Interviewer: The site on citrate lyase acyl carrier protein, a bacterial target, poses a mixed chemical problem: an exposed strand edge lies beside a helix where charged and greasy side chains mingle. Our binder is a nanobody, numbered sequentially along its chain rather than by an antibody scheme.

The target sequence is: MKINQPAVAGTLESGDVMIRIAPLDTQDIDLQINSSVEKQFGDAIRTTILDVLARYNVRGVQLNVDDKGALDCILRARLEALLARASGIPALPWEDCQ

The starting nanobody is: DVQLVESGGGLVNPGGSLRLSCAASGRTISDYDVGWFRQAPGKEREFVVAITGNGRGNDAVSLEGRFTISRDNAKNTVYLQINSLRPEDTAVYYCASQRSDSSWIRFRAEAFDYWGQGTLVTVSS

Predicted starting complex, target first:
Amino acid sequence: MKINQPAVAGTLESGDVMIRIAPLDTQDIDLQINSSVEKQFGDAIRTTILDVLARYNVRGVQLNVDDKGALDCILRARLEALLARASGIPALPWEDCQ
Amino acid sequence: DVQLVESGGGLVNPGGSLRLSCAASGRTISDYDVGWFRQAPGKEREFVVAITGNGRGNDAVSLEGRFTISRDNAKNTVYLQINSLRPEDTAVYYCASQRSDSSWIRFRAEAFDYWGQGTLVTVSS
Repeated sequence: MKINQPAVAGTLESGDVMIRIAPLDTQDIDLQINSSVEKQFGDAIRTTILDVLARYNVRGVQLNVDDKGALDCILRARLEALLARASGIPALPWEDCQ
Repeated sequence: DVQLVESGGGLVNPGGSLRLSCAASGRTISDYDVGWFRQAPGKEREFVVAITGNGRGNDAVSLEGRFTISRDNAKNTVYLQINSLRPEDTAVYYCASQRSDSSWIRFRAEAFDYWGQGTLVTVSS
């Protein structure tokens, strides 16, 4: 998946997450996480983000994540919506929270 | 300081496979992100794949599915498996490390503090 433009998804409401993406000129990955639960769940949030990026073969991006305690499935859903917006794809295959 | 030594480079045929090793010394690498970068002649160093050090599982991000990274903390070594080799994979491959942090990922060359000497992979026609 090629990231062509900046995009934003989500909100800063409690239990939600806001994510910003911008393309880079390189294949680098630059991710910044600011989470109200970072000390307890920062590793899990980071793992989820990397898993989604790997799943869609996303590279050459800068991400900024502002987490207000989102469940894993909310985080995945917001990130997938963001990737669709940033790549110009109307919709991506949705995975259920199970 | 962490000292990194790559090995396993060599000449391979297109479609072949190769496993590179990155042996670390000086410190254990369990708390470090370890990445592989490559530099083809006349090109800038390019991110290939990395594995995080702060996850209890091994979280890896790869340029493409032909590249698989794994970590053996008991041997203080990281491996890069390259499958379905192509002539465009010809490059010097570098192992690099940075201390892991749960609040960011910085998989770019400028963010890595410790580098190996590189190992040459040549894919012949």

How do they meet?

Designer: Every structure and outcome here is a computed prediction, with no binding measurements behind it. The binder's CDR3 pairs backbone to backbone with target Ile29, Leu31 and Ile33. CDR2 faces the target helix at Asp43, Arg46 and Thr47, while CDR1's Asp33 forms a salt bridge with that arginine. This design is our first incumbent, the one to beat.

Interviewer: Compare T52Y+D59E with the incumbent: which is predicted to bind more tightly?

Designer: The incumbent, by far. In its CDR2, Thr52 rests against target Arg46 and Asp59 hydrogen-bonds to target Thr47. Both mutations add bulk facing the helix, but the variant has no reliable pose, so I cannot say which causes trouble.

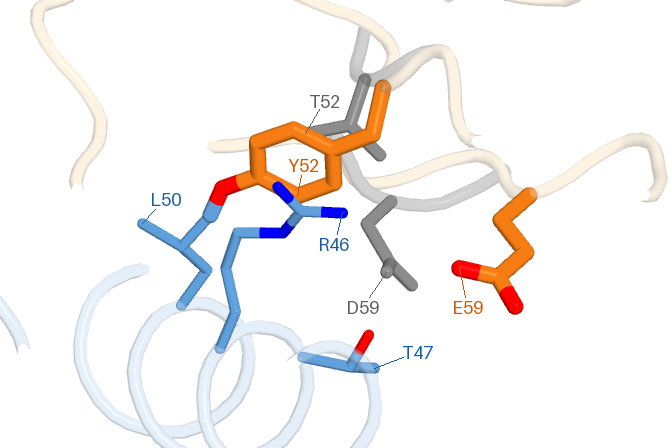
T52Y+D59E near target Arg46, Thr47 and Leu50, with old side chains gray, new ones orange and target residues blue. These views use one predicted model apiece and draw its polar contacts as dashes; the text follows the consensus of the predictions, so the two can differ.

Interviewer: Quick check on N54R+D101G: predicted gain, loss or wash?

Designer: Gain, and both carry forward. In CDR2, Arg54 replaces a hydrogen bond to target Asp43 with a salt bridge, though it sits near the like-charged target Arg46. In CDR3, Gly101 keeps the backbone bond to Arg46 while removing an acid close to target Glu38. Binder Arg56 also gains a salt bridge to target Asp51, and binder Ser102 a hydrogen bond to Glu38. Better charge matching is a plausible reason.

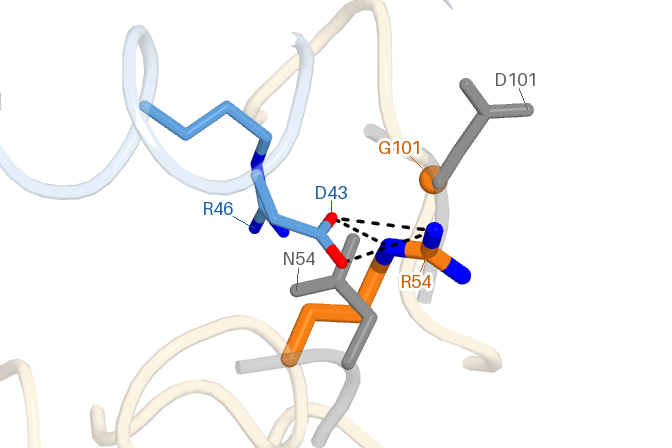
N54R+D101G with target Asp43 and Arg46.

Interviewer: Rate D59E+S103N+I105V in the model: helps, hurts or neutral?

Designer: Helps, giving a new incumbent. The longer Glu59 keeps the bond to target Thr47 and reaches target Leu50. In CDR3, Asn103 preserves strand pairing and adds packing against target Ile33 and Glu38. Val105, smaller than isoleucine, still contacts target Leu31, Arg46 and Leu50. The credit belongs to the set, but Glu59 is evidently tolerable here.

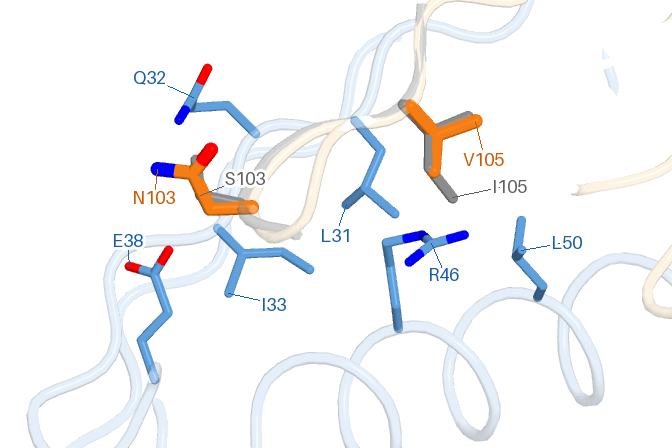
S103N and I105V with target Leu31, Gln32, Ile33, Glu38, Arg46 and Leu50.

Interviewer: Which has the tighter predicted binding, T52Y alone or the incumbent?

Designer: The incumbent, by a wide margin. Thr52 only grazes target Arg46 and Leu50, whereas tyrosine packs against both and hydrogen-bonds to the arginine. Yet binder Arg56 loses target Asp51, and binder Glu59 loses Leu50. I infer that the ring wins local contacts by displacing the rest of CDR2.

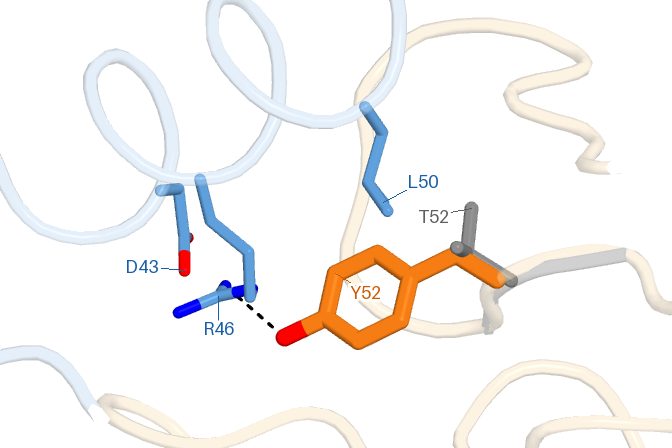
T52Y with target Asp43, Arg46 and Leu50.

Interviewer: And T52Y+G101D+R108A: a computed gain, loss or wash?

Designer: A large loss. Tyr52 now bonds to target Asp43, while binder Arg56 again loses its salt bridge. Asp101 lacks glycine's backbone bond to target Arg46, and Ala108 in CDR3 gives up arginine's salt bridge to target Asp30. Tyrosine is costly by itself, so the others' share is unclear.

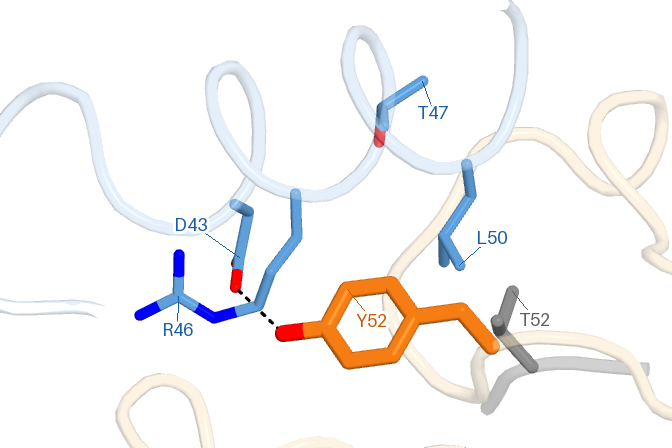
T52Y with target Asp43, Arg46, Thr47 and Leu50.

Interviewer: Does N103G+V105L help, hurt or do nothing in the prediction?

Designer: It hurts badly, leaving no trustworthy pose. The incumbent's Asn103 and Val105 both pair with the target strand. Glycine is more flexible, and leucine lacks the beta branching that suits strands, so either might loosen that pairing.

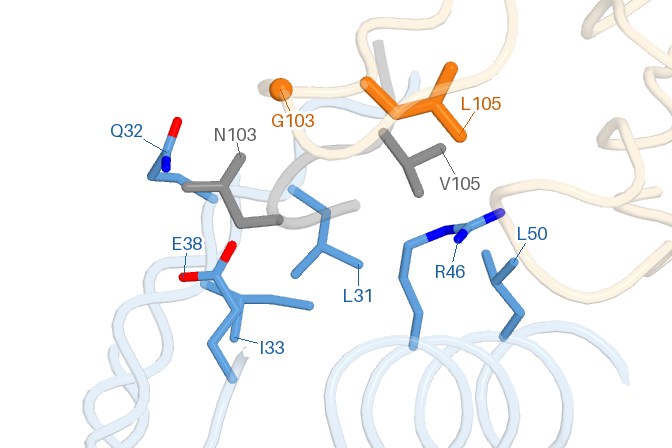
N103G+V105L overlaid on the earlier pose, with target Leu31, Gln32, Ile33, Glu38, Arg46 and Leu50.

Interviewer: Set R54Y+G55S+W104V against the incumbent: which is modelled to bind better?

Designer: The incumbent, by a long way. Tyr54 has no lasting target contact, sacrificing arginine's salt bridge to target Asp43. Binder Arg56 switches to that acid and abandons target Asp51. Positions 55 in CDR2 and 104 in CDR3 only brush the target before and after, so the lost charge is my main suspect, though it is not isolated.

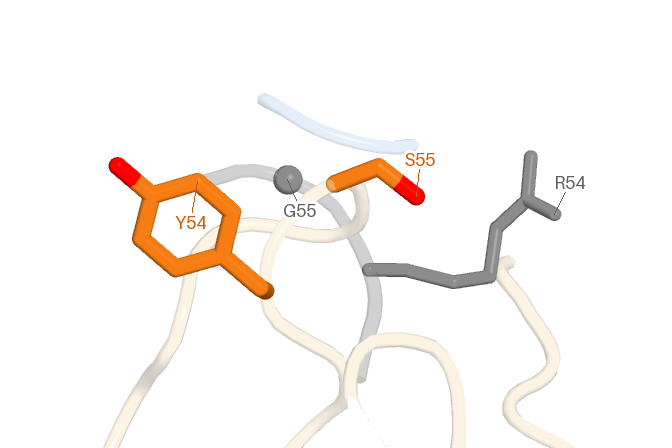
R54Y and G55S, with the old binder overlaid on the new pose and no target residue near enough to draw.

Interviewer: What is the forecast for T52I+R106K: gain, loss or wash?

Designer: Loss. Ile52 packs more against target Arg46 and Leu50 than threonine does, but the bridge from binder Arg56 to target Asp51 disappears, as with tyrosine. In CDR3, Lys106 also drops arginine's hydrogen bond to target Gln32. Either mutation could contribute.

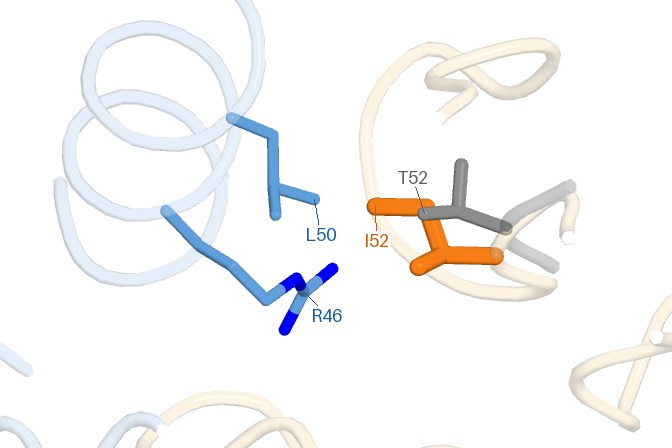
T52I with target Arg46 and Leu50.

Interviewer: Rate the predicted effect of G55K+F107I: helps, hurts or neutral?

Designer: Hurts, heavily. Glycine skims the target helix, and Lys55 finds no stable partner. In CDR3, Ile107 keeps phenylalanine's backbone pairing and packing with target Ile29. Those local contacts hardly explain the drop, but elsewhere binder Phe47 loses target Gln27 and binder Arg56 loses target Asp51, suggesting a wider shift.

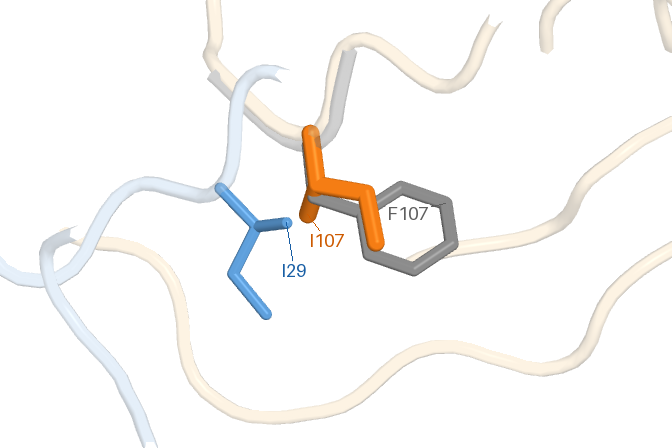
F107I with target Ile29.

Interviewer: G55K+S102K+F107R or the incumbent: which is expected to hold more tightly?

Designer: The incumbent, by far; the variant cannot be placed with confidence. It replaces CDR3's Ser102, which bonds to target Glu38, and puts a charge where Phe107 meets the greasy target Ile29. Nearby target acids apparently do not make every added positive charge useful.

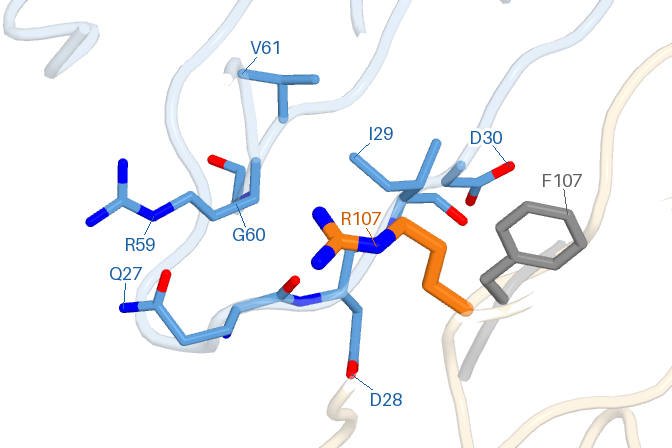
F107R overlaid on the earlier pose, with target residues including Asp28, Ile29, Asp30 and Arg59.

Interviewer: Is R54P+F107L a predicted gain, loss or wash?

Designer: A large loss. Pro54 makes a backbone bond to target Arg46 but cannot replace the salt bridge to target Asp43. Leu107 retains phenylalanine's contacts with target Ile29, while binder Arg56 and Ser102 lose their acidic partners. This fits a need for charge at 54, though the leucine may also matter.

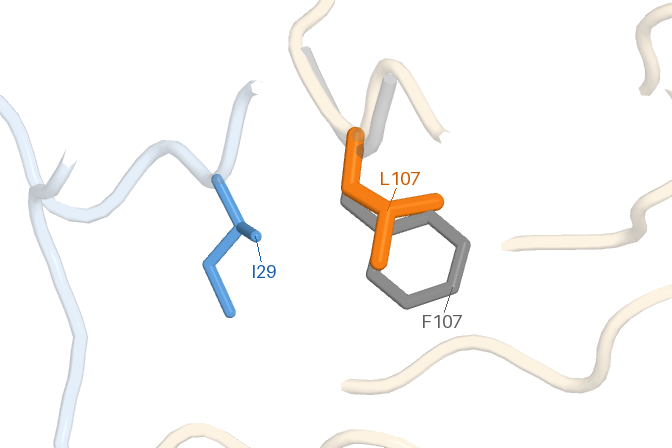
F107L with target Ile29.

Interviewer: How does the model rate S102Y+F107K: helpful, harmful or neutral?

Designer: Very harmful, with no dependable pose. Tyrosine may be too large where serine bonds to target Glu38, and lysine is a poor chemical substitute for a ring against target Ile29. Both explanations are conjecture.

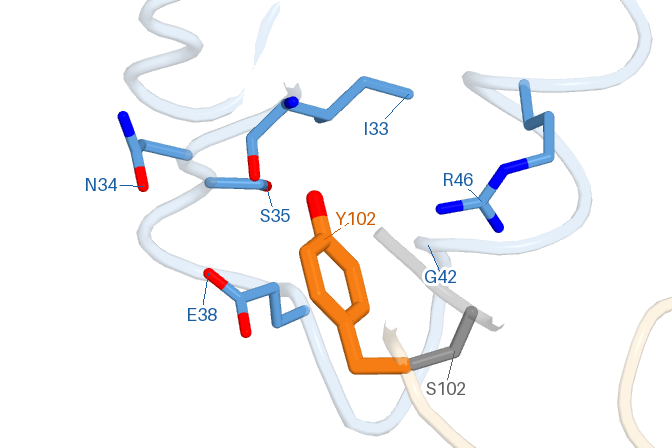
S102Y with target residues including Ile33, Glu38, Gly42 and Arg46.

Interviewer: Compare T52D+F107G with the incumbent: which has the stronger predicted affinity?

Designer: The incumbent, by a large margin, and the variant's pose is unresolved. Aspartate might seem suited to target Arg46, but it also brings charge near target Leu50, which threonine lightly touches. Gly107 removes the side chain that covers target Ile29. Their effects cannot be separated.

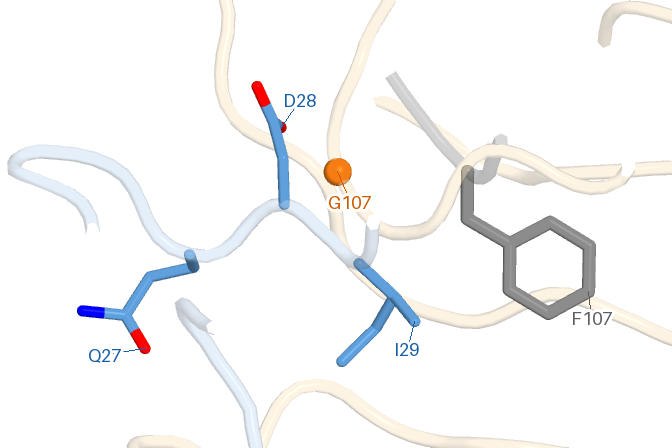
F107G overlaid on the earlier pose, with target Gln27, Asp28 and Ile29.

Interviewer: Quick check on R56K+F107R: modelled gain, loss or wash?

Designer: A steep loss, again without a credible pose. Lysine keeps the charge that Arg56 offers target Asp51, but has less reach and different bonding geometry. With Phe107's ring also gone from target Ile29, this is no clean test of lysine.

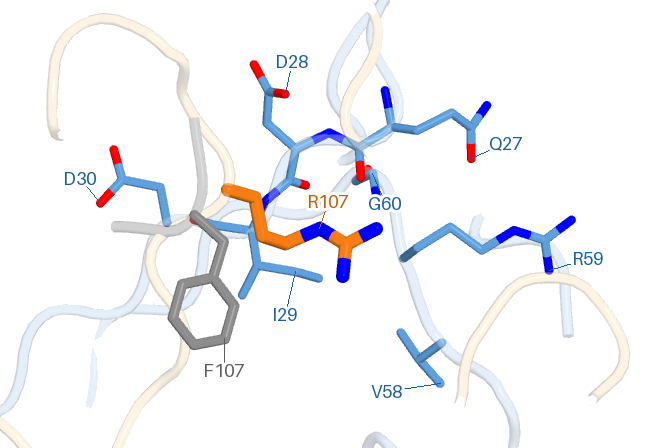
F107R overlaid on the earlier pose, with target residues including Gln27, Ile29, Val58 and Arg59.

Interviewer: Rate S100P+G101A as predicted: helps, hurts or neutral?

Designer: Helps, and it becomes the incumbent. In CDR3, Ser100 has no persistent contact and proline merely grazes target Arg46, while Ala101 keeps glycine's backbone bond to it. Both mutations restrict backbone motion, perhaps steadying the loop. Around them, binder Asp33 gains a salt bridge to Arg46, binder Thr52 gains a hydrogen bond to it, and binder Arg54 no longer holds its charge close by.

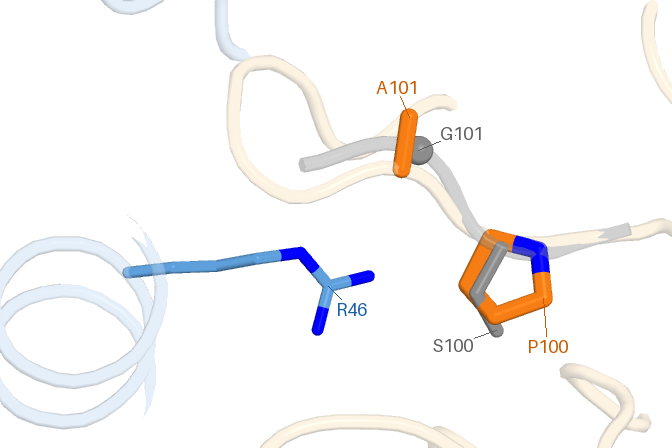
S100P+G101A with target Arg46.

Interviewer: Which is computed to bind more tightly, A101M+R108V+E110L or the incumbent?

Designer: The incumbent, by far; the variant yields no convincing pose. Leu110 removes a CDR3 acid near target Asp28, which sounds useful. But Val108 cannot make arginine's salt bridge to target Asp30, and Met101 adds bulk where alanine bonds to target Arg46. Any benefit is hidden within the combination.

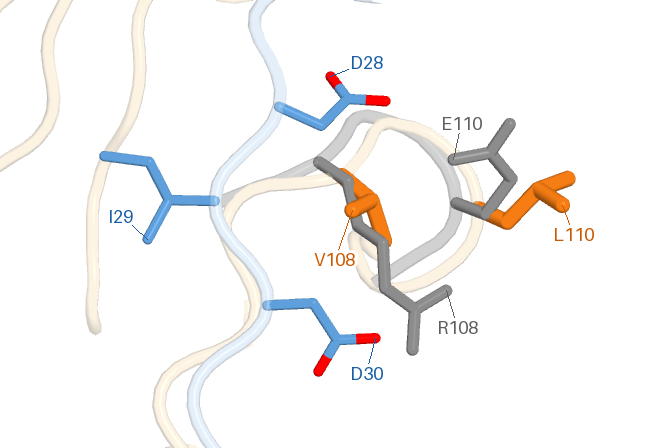
R108V and E110L with target Asp28, Ile29 and Asp30.

Interviewer: T52S: predicted gain, loss or wash?

Designer: Gain, so we keep it. Serine retains threonine's hydrogen bond to target Arg46 and gives up packing against target Leu50. Binder Arg54 now packs against Arg46, and binder Glu59 no longer sits close to the like-charged target Asp51, although binder Arg106 loses its bond to target Gln32. Shedding a methyl probably lets CDR2 settle better, consistent with the poorer showing of larger residues here.

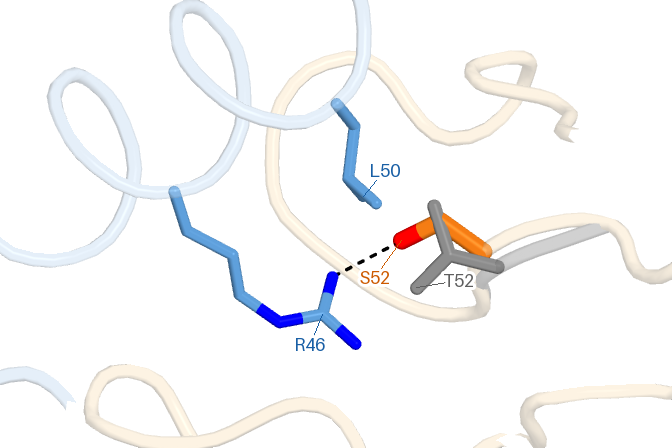
T52S with target Arg46 and Leu50.

Interviewer: Which design is best overall?

Designer: That one, carrying T52S+N54R+D59E+S100P+D101A+S103N+I105V relative to the start. It is predicted to bind far better than the starting nanobody, with a confidently modelled interface.

Its sequence is: DVQLVESGGGLVNPGGSLRLSCAASGRTISDYDVGWFRQAPGKEREFVVAISGRGRGNEAVSLEGRFTISRDNAKNTVYLQINSLRPEDTAVYYCASQRPASNWVRFRAEAFDYWGQGTLVTVSS

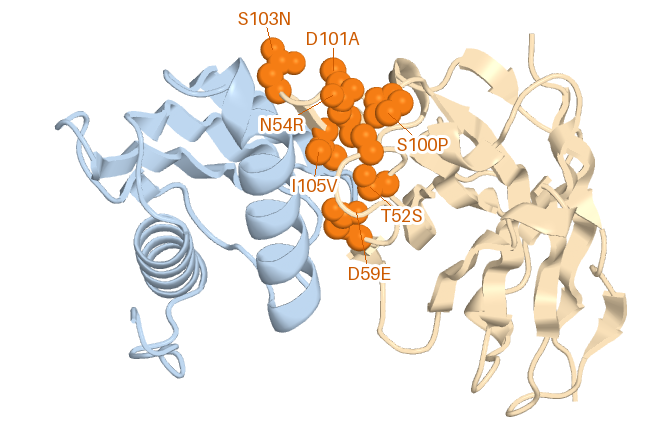
The final complex, with the target pale blue, the binder pale orange and side chains that differ from the start as orange spheres.

Interviewer: So what does this target want from a binder?

Designer: Along the strand, the predictions favor CDR3 backbone pairing from Asn103, Val105 and Phe107 to target Ile33, Leu31 and Ile29. They suit a beta-branched hydrophobe at 105 and an aromatic ring at 107, although every unsuccessful replacement of that ring comes with other mutations. Binder Ser102 offers a small hydrogen-bond donor to target Glu38, and Arg108 pairs with target Asp30.

Along the helix, they favor binder arginines at 54 and 56 for target Asp43 and Asp51, and Glu59 for target Thr47 and Leu50. Target Arg46 is best met by binder Asp33, a small hydroxyl at 52 and the backbone of a compact Pro100 and Ala101 segment.

They argue against bulk at 52, most firmly tyrosine, and more tentatively against losing the charge at 54 or putting charge at 107. Above all, avoid buying a local contact at the expense of the surrounding network: every weaker variant with a usable pose loses the salt bridge between binder Arg56 and target Asp51.